Researcher: The target is STSP2_02248, a UPF0235 protein from Sedimentisphaerales, or possibly one domain of it. Its site spans helices and nearby loops and strands, and the binder is a nanobody.

Target sequence: MNGRLNITSQADGVHFTVKVVPGSSKTDLAGILGDMIKVKVAAPPEKGKANKCLTEFIAKLFGIRKTDVSVVAGQTNPVKQLCVSGISADKVVETFKSCGISY

Starting nanobody: QVQLQESGGGLVQAGGSLRLSCAASGSTSRIHLMGWYRQAPGKQRELVAHSTVVGVIYYADSVKGRFTISRDNAKNTVYLQMNSLKPEDTAVYYCNAATFRSGGSLGDYWGQGTQVTVSS

In silico complex, binder last:
Amino acid sequence: MNGRLNITSQADGVHFTVKVVPGSSKTDLAGILGDMIKVKVAAPPEKGKANKCLTEFIAKLFGIRKTDVSVVAGQTNPVKQLCVSGISADKVVETFKSCGISY
Amino acid sequence: QVQLQESGGGLVQAGGSLRLSCAASGSTSRIHLMGWYRQAPGKQRELVAHSTVVGVIYYADSVKGRFTISRDNAKNTVYLQMNSLKPEDTAVYYCNAATFRSGGSLGDYWGQGTQVTVSS
Repeated sequence: MNGRLNITSQADGVHFTVKVVPGSSKTDLAGILGDMIKVKVAAPPEKGKANKCLTEFIAKLFGIRKTDVSVVAGQTNPVKQLCVSGISADKVVETFKSCGISY
Repeated sequence: QVQLQESGGGLVQAGGSLRLSCAASGSTSRIHLMGWYRQAPGKQRELVAHSTVVGVIYYADSVKGRFTISRDNAKNTVYLQMNSLKPEDTAVYYCNAATFRSGGSLGDYWGQGTQVTVSS
């Protein structure tokens, strides 16, 4: 695996995949796994709370509204497909680069 | 630690303008996002505007078209130009900064706030 992220534009927004991992006391970016972004999630084990925590973190990271982030697949799976709207694919890539992610 | 220092608040008549400034100092090398929240008496603090280091900008619907956020990354300073002010814009305005550390989570920092009062 070369560690390249799979970030695609679709009609509803920019899509990418996240692997949710058990985290410490804080939610953070934890690097790349294959073509996925790893995210530690500091939330109770209830599945709905982890998704809320993840989407809030992603919204803050990209500077968009919480309602602009959705889990489009994998609601109950540690591997989740996210869609972000209100931000271009180029800005998604640029944001990840500014955080030390990709390449 | 990041310290935030707001300036530019005051009393202004409806239809007037104010410009807020917020300068960040301390460990500023990873400031990712800077912006403004406001809190009126008896209300919850609400996001007004913010800007990321890569230029993604957000405005609350209530201020869009009247307020302009700008950011000077070299000076770690954010500005809020507030035009066409209304009495409902009266609030304490808080500067907020989020930092990102390599391999770590975003940090979150707040200023002490500056009062903006818009008289009718």

Modeller: Every structure and binding outcome here is computed, not measured. Numbering runs sequentially along each chain, with no antibody scheme. Each step mutates the template, meaning the best design so far.

Researcher: The nanobody's Thr28 in CDR1 has no steady contact, and its Tyr58 in CDR2 rests against target Arg65. Should I expect T28I+Y58R to boost binding?

Modeller: Yes, a boost is predicted, and this becomes the template. Ile28 makes no steady contact, Arg58 still lies against Arg65, and binder Val54 gains packing with target Lys91. Arginines can stack despite their charge, but neither mutation can be credited alone.

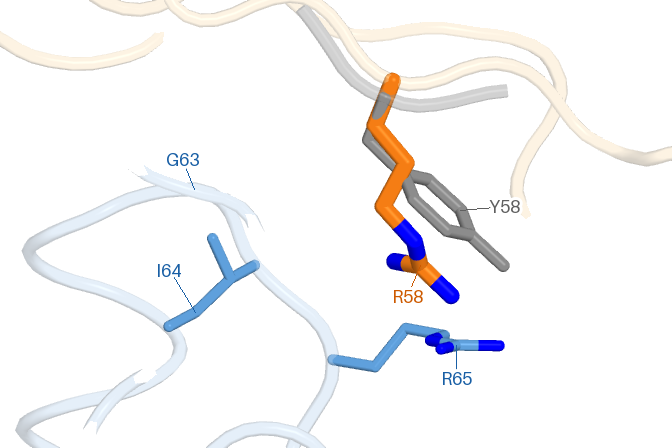
Y58R beside target Gly63, Ile64 and Arg65, with the old side chain gray, the new one orange and target residues blue. Throughout, dashed lines are the polar contacts of just the one model drawn; the text counts only contacts that most of the models share.

Researcher: Val53 in CDR2 grazes target Ser98, while Phe100 in CDR3 packs against target Phe57, Leu61 and Cys99. How does V53S+F100L stack up against the template?

Modeller: Behind it in predicted binding. Ser53 has no steady contact, and Leu100 meets target Ser98 and Cys99 instead. Binder Ser105 reaches target Asp28, and binder Arg101 nears the like-charged target Lys26. Lost nonpolar packing at either position could be responsible.

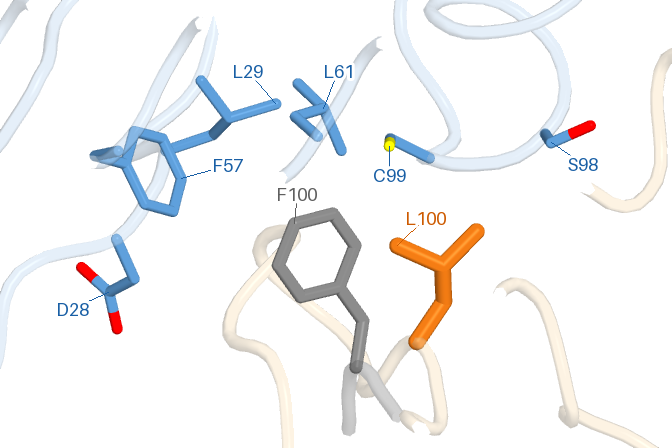
F100L with target Leu29, Phe57, Leu61, Ser98 and Cys99.

Researcher: Thr52 in CDR2 skims target Leu61, Phe62 and Gly63, and Val53 skims target Ser98. After T52I+V53W, how well does the nanobody bind?

Modeller: Probably far less well. Ile52 packs against Phe62, while Trp53 only brushes Ser98. The loop may lack room for the added bulk, though the contacts don't show this.

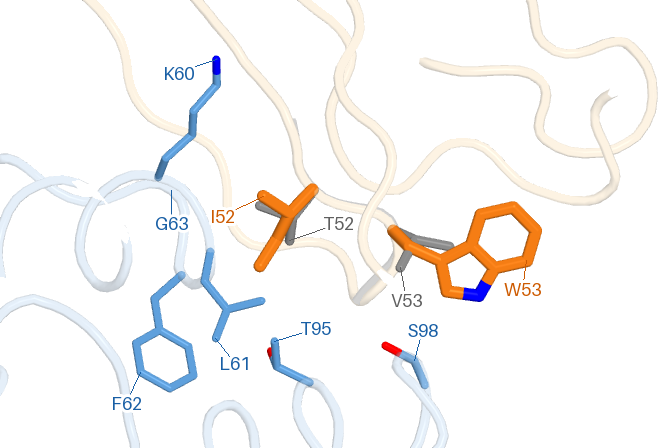
T52I+V53W with target Leu61, Phe62, Gly63 and Ser98.

Researcher: Val54 in CDR2 packs against target Lys91 and Glu94, and its backbone hydrogen-bonds to Lys91. Gly104 in CDR3 grazes target Asp28. Does binding go down with V54Q+G104K?

Modeller: Yes, sharply, in the prediction. Gln54 keeps the backbone bond and adds hydrogen bonds to target Thr95 and Ser98, but binder Val56 loses Lys91. Lys104 forms no salt bridge with Asp28. The new bonds may not repay the loss of a compact valine or a flexible glycine.

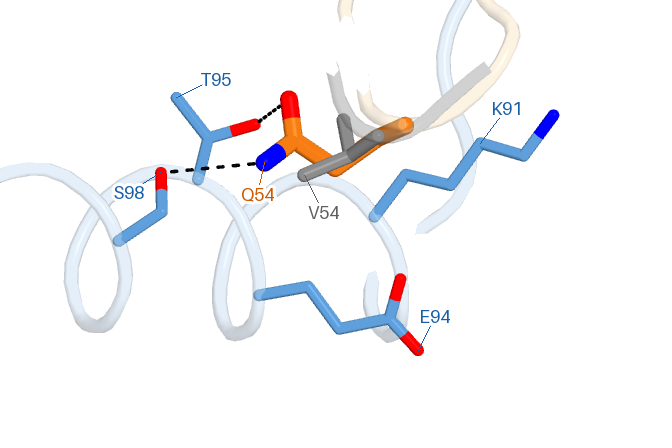
V54Q with target Lys91, Glu94, Thr95 and Ser98.

Researcher: In CDR1, His32 hydrogen-bonds to the backbone of target Leu61, and Leu33 lies against target Lys60. Say what H32L+L33A does to the interaction.

Modeller: It is predicted to loosen it greatly, and the nanobody can't be placed reliably. Leucine's side chain cannot hydrogen-bond and alanine offers little packing, so either could contribute.

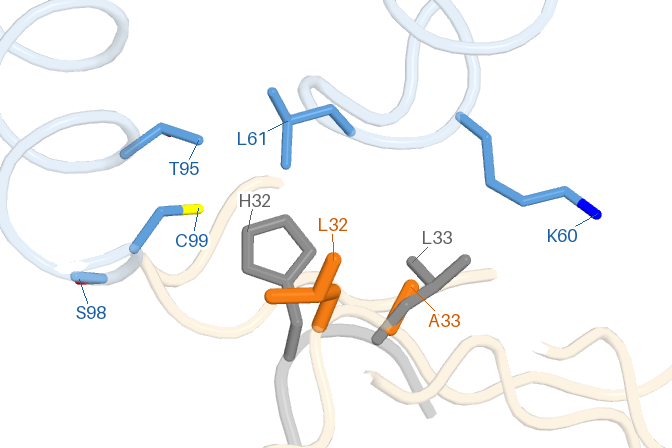
H32L+L33A with target Lys60, Leu61 and Cys99.

Researcher: In CDR3, Phe100 sits against target Phe57, Leu61 and Cys99, while Gly103 has no steady partner. Should I expect F100L+G103S to boost binding?

Modeller: No, expect essentially no change, so the template stays. Leu100 touches that patch only lightly, and Ser103 brushes target Lys26. This hints that V53S caused the earlier decline, unless Ser103 compensates here.

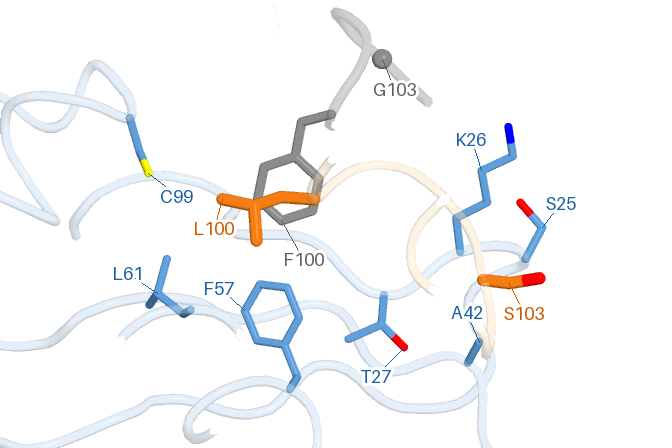
F100L+G103S near target Lys26, Phe57, Leu61 and Cys99, with the old binder laid onto the new pose.

Researcher: Gly107 in CDR3 makes no steady contact. How does G107E compare with the template?

Modeller: Its predicted binding is ahead, so it carries forward. Glu107 forms a salt bridge with target Lys26. That charge pairing probably explains the gain, which comes even though binder Phe100 loses target Phe57.

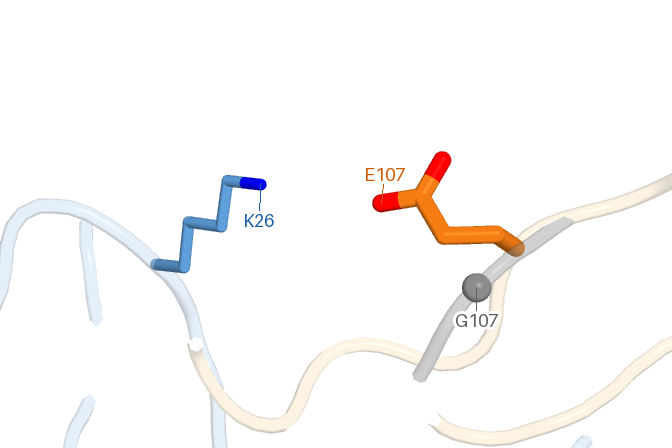
G107E with target Lys26.

Researcher: Thr99 in CDR3 has no steady contact, and Phe100 now rests on target Leu61 and Cys99. After T99V+F100I, how well does it bind?

Modeller: Probably about as well as before, and the template stays. Val99 finds no partner, and Ile100 keeps only Cys99. An aromatic ring seems dispensable there.

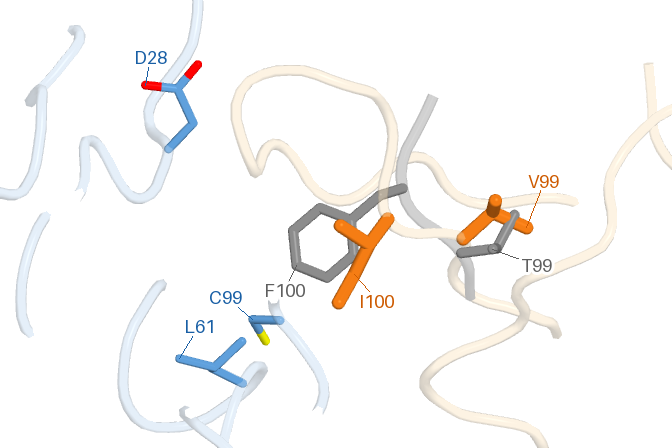
T99V+F100I with target Asp28, Leu61 and Cys99.

Researcher: In CDR2, His50 lies against target Gly63 and hydrogen-bonds to its backbone, while Val56 packs against target Ile87 and Lys91. Does H50T+V56Y bring binding down?

Modeller: Yes, the prediction drops steeply, with no trustworthy pose. Threonine may be too short to reach Gly63, or tyrosine too large for valine's place.

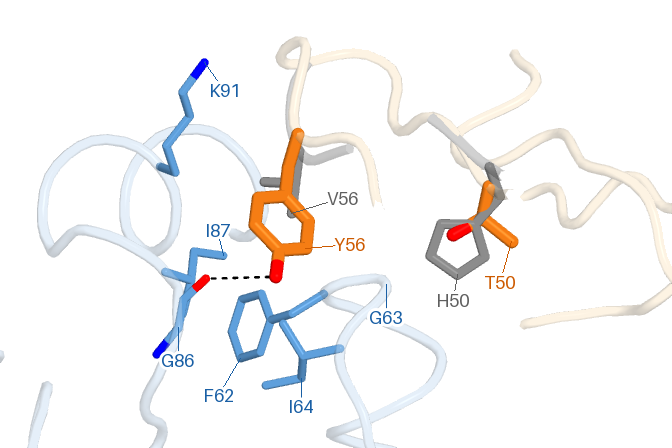
H50T+V56Y with target Gly63, Ile87 and Lys91.

Researcher: In CDR3, Ala98 grazes target Lys60, and Gly103 now grazes target Lys26 and Asp28. What does A98I+G103S do to the interaction?

Modeller: It tightens the modelled interaction and gives a new template. Ile98 packs against Lys60, while Ser103 brushes target Asp28 and Leu29. Binder Gly104 gains a backbone-to-backbone hydrogen bond with Leu29, Phe100 packs against Leu29 too, and binder Leu106 reaches target Phe57. The loop seems better seated, perhaps because isoleucine covers lysine's nonpolar stem, but the mutations aren't separated.

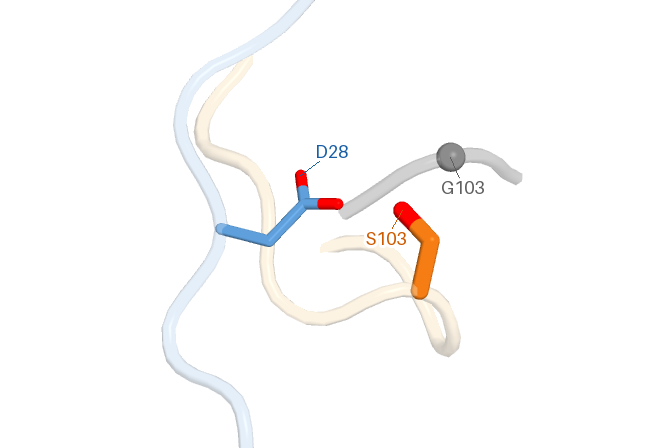
G103S with target Asp28.

Researcher: His32 in CDR1 now packs against target Leu61 as well as bonding to its backbone. Should I expect a boost from H32N?

Modeller: No, expect a decline. Asn32 loses both contacts and only skims target Ser98 and Cys99. Binder Phe100 also loses target Leu29, and binder Leu106 loses Leu61. Histidine's ring may help seat the neighbouring loop.

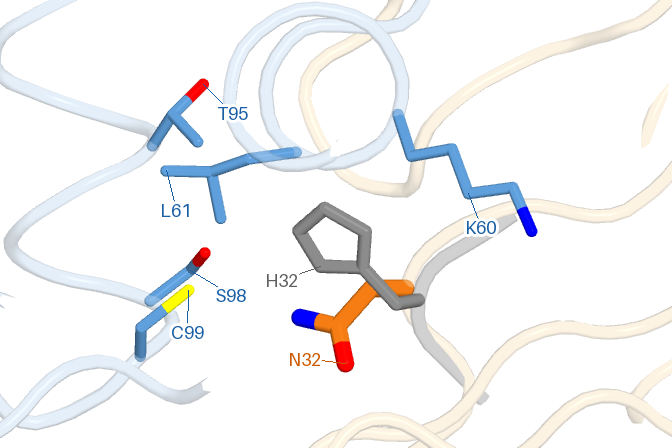
H32N with target Leu61, Ser98 and Cys99.

Researcher: Asp108 in CDR3 forms a salt bridge with target Lys60. How does D108Y stack up?

Modeller: Far behind the template in predicted binding. Tyr108 hardly meets Lys60, and binder Leu106 loses its packing with target Lys60 and Leu61. The charge pair probably anchors this end of CDR3.

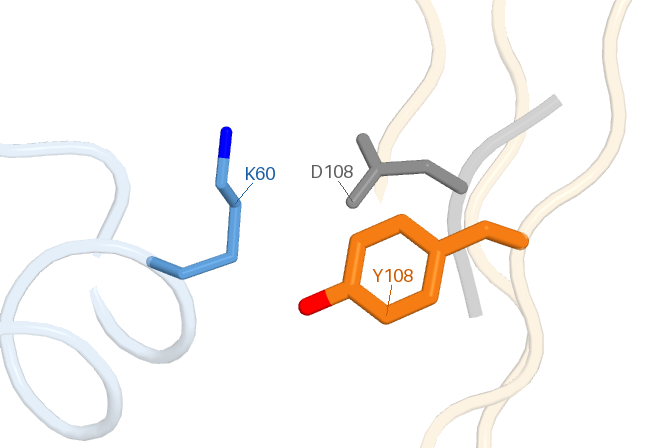
D108Y with target Lys60.

Researcher: His32 bonds to and packs against target Leu61, while Arg101 in CDR3 sits near the like-charged target Lys26. After H32N+R101W, how well does it bind?

Modeller: Probably much less well. Trp101 has no steady contact. Asn32 keeps the hydrogen bond this time but not the packing, suggesting that the bond alone cannot replace histidine.

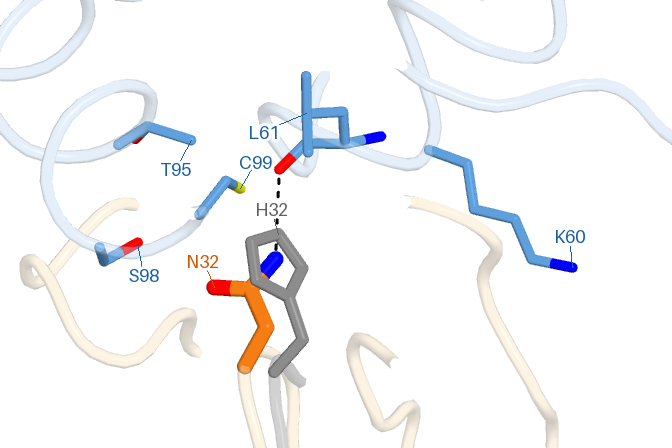
H32N with target Lys60, Leu61 and Cys99.

Researcher: Take R101W alone, replacing that arginine near target Lys26. Does binding go down?

Modeller: No, it is predicted to stay level, and the template is unchanged. Trp101 again finds no partner, so the nearby like charges apparently cost little. This points to H32N in the previous step, though the contacts don't explain why the pair fares worse than H32N alone.

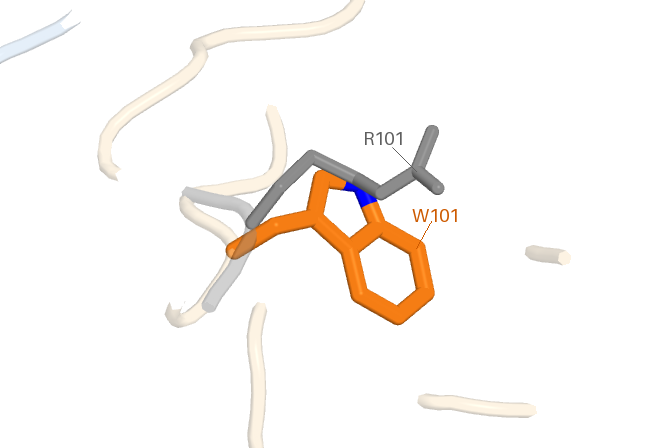
R101W, with no target residue close enough to be drawn.

Researcher: Leu33 in CDR1 now just brushes target Lys60 and Gly63. Say what L33F does to the interaction.

Modeller: It loosens it greatly in the prediction. Phe33 brushes the same residues, so the contacts offer no explanation. The ring might disturb the nanobody's own loop packing.

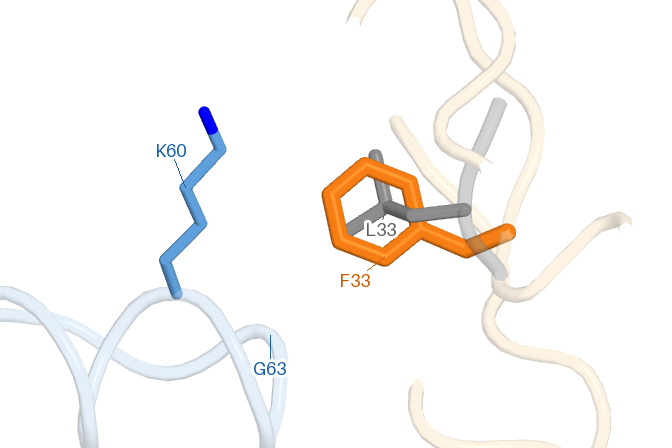
L33F with target Lys60 and Gly63.

Researcher: His32 holds target Leu61, and Val53 in CDR2 grazes target Ser98. Should I expect H32N+V53L to boost binding?

Modeller: No, expect a large decline. Asn32 has no steady contact, and Leu53 still only grazes Ser98. Losing histidine probably accounts for part of it, and the larger leucine may add to the cost.

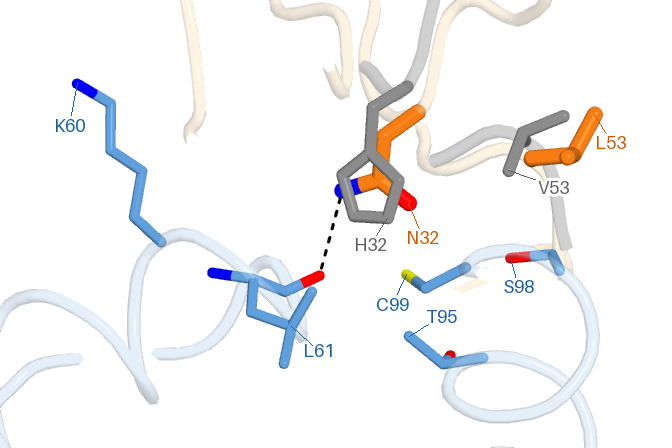
H32N+V53L with target Leu61, Ser98 and Cys99.

Researcher: In CDR3, Phe100 packs against target Leu29, Leu61 and Cys99, and Glu107 pairs with target Lys26. How does F100M+E107Q compare with the template?

Modeller: Roughly level in predicted binding, so it isn't kept. Met100 retains only Cys99, and Gln107 loses the salt bridge. Perhaps the bridge matters less in this template, or part of the earlier gain came simply from replacing glycine.

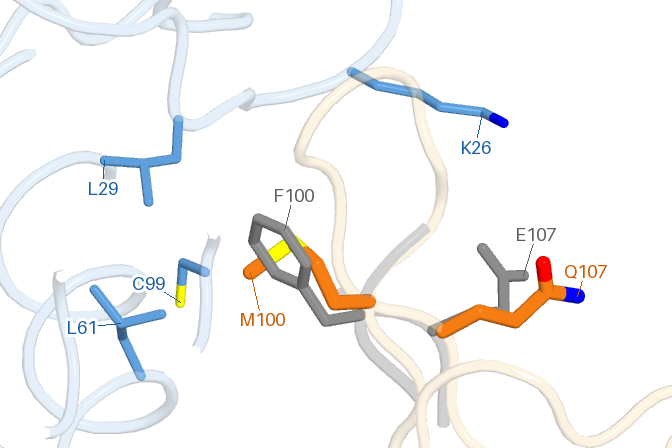
F100M+E107Q with target Lys26, Leu29, Leu61 and Cys99.

Researcher: Which design is best overall?

Modeller: The one carrying T28I+Y58R+A98I+G103S+G107E. Its predicted binding is far better than the start's, and its interface is modelled with confidence.

Final nanobody: QVQLQESGGGLVQAGGSLRLSCAASGSISRIHLMGWYRQAPGKQRELVAHSTVVGVIRYADSVKGRFTISRDNAKNTVYLQMNSLKPEDTAVYYCNAITFRSSGSLEDYWGQGTQVTVSS

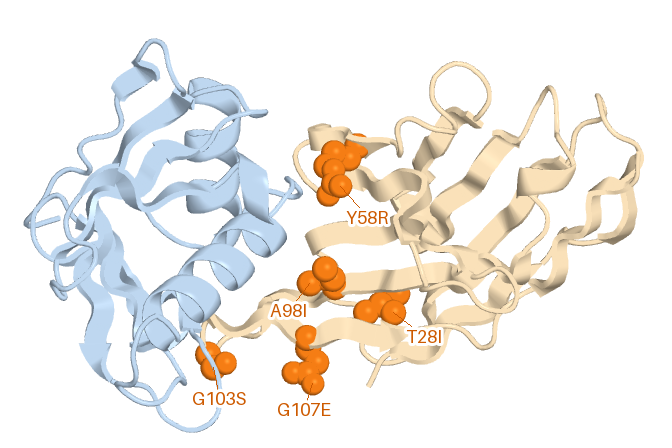
The final complex, with the target pale blue, the binder pale orange and side chains that differ from the start as orange spheres.

Researcher: What does this target want from a binder?

Modeller: The predictions most clearly favor binder His32 against target Leu61, binder Asp108 paired with target Lys60, and leucine over phenylalanine at binder position 33.

In CDR2, they favor keeping His50 at target Gly63, Arg58 by target Ile64 and Arg65, and compact side chains at 52 to 54 and 56, near target Ile87, Lys91 and Glu94. That evidence comes only from paired mutations.

In CDR3, they favor nonpolar Ile98, Phe100 and Leu106 over target Leu29, Phe57, Lys60 and Leu61, with Gly104 bonding to Leu29's backbone. Glu107 facing target Lys26 beats glycine, though its charge may be optional. Position 100 appears to accept several nonpolar side chains, and 101 tolerates tryptophan.

The predictions argue against replacing His32 or Asp108, enlarging Leu33, or adding bulk to the middle of CDR2.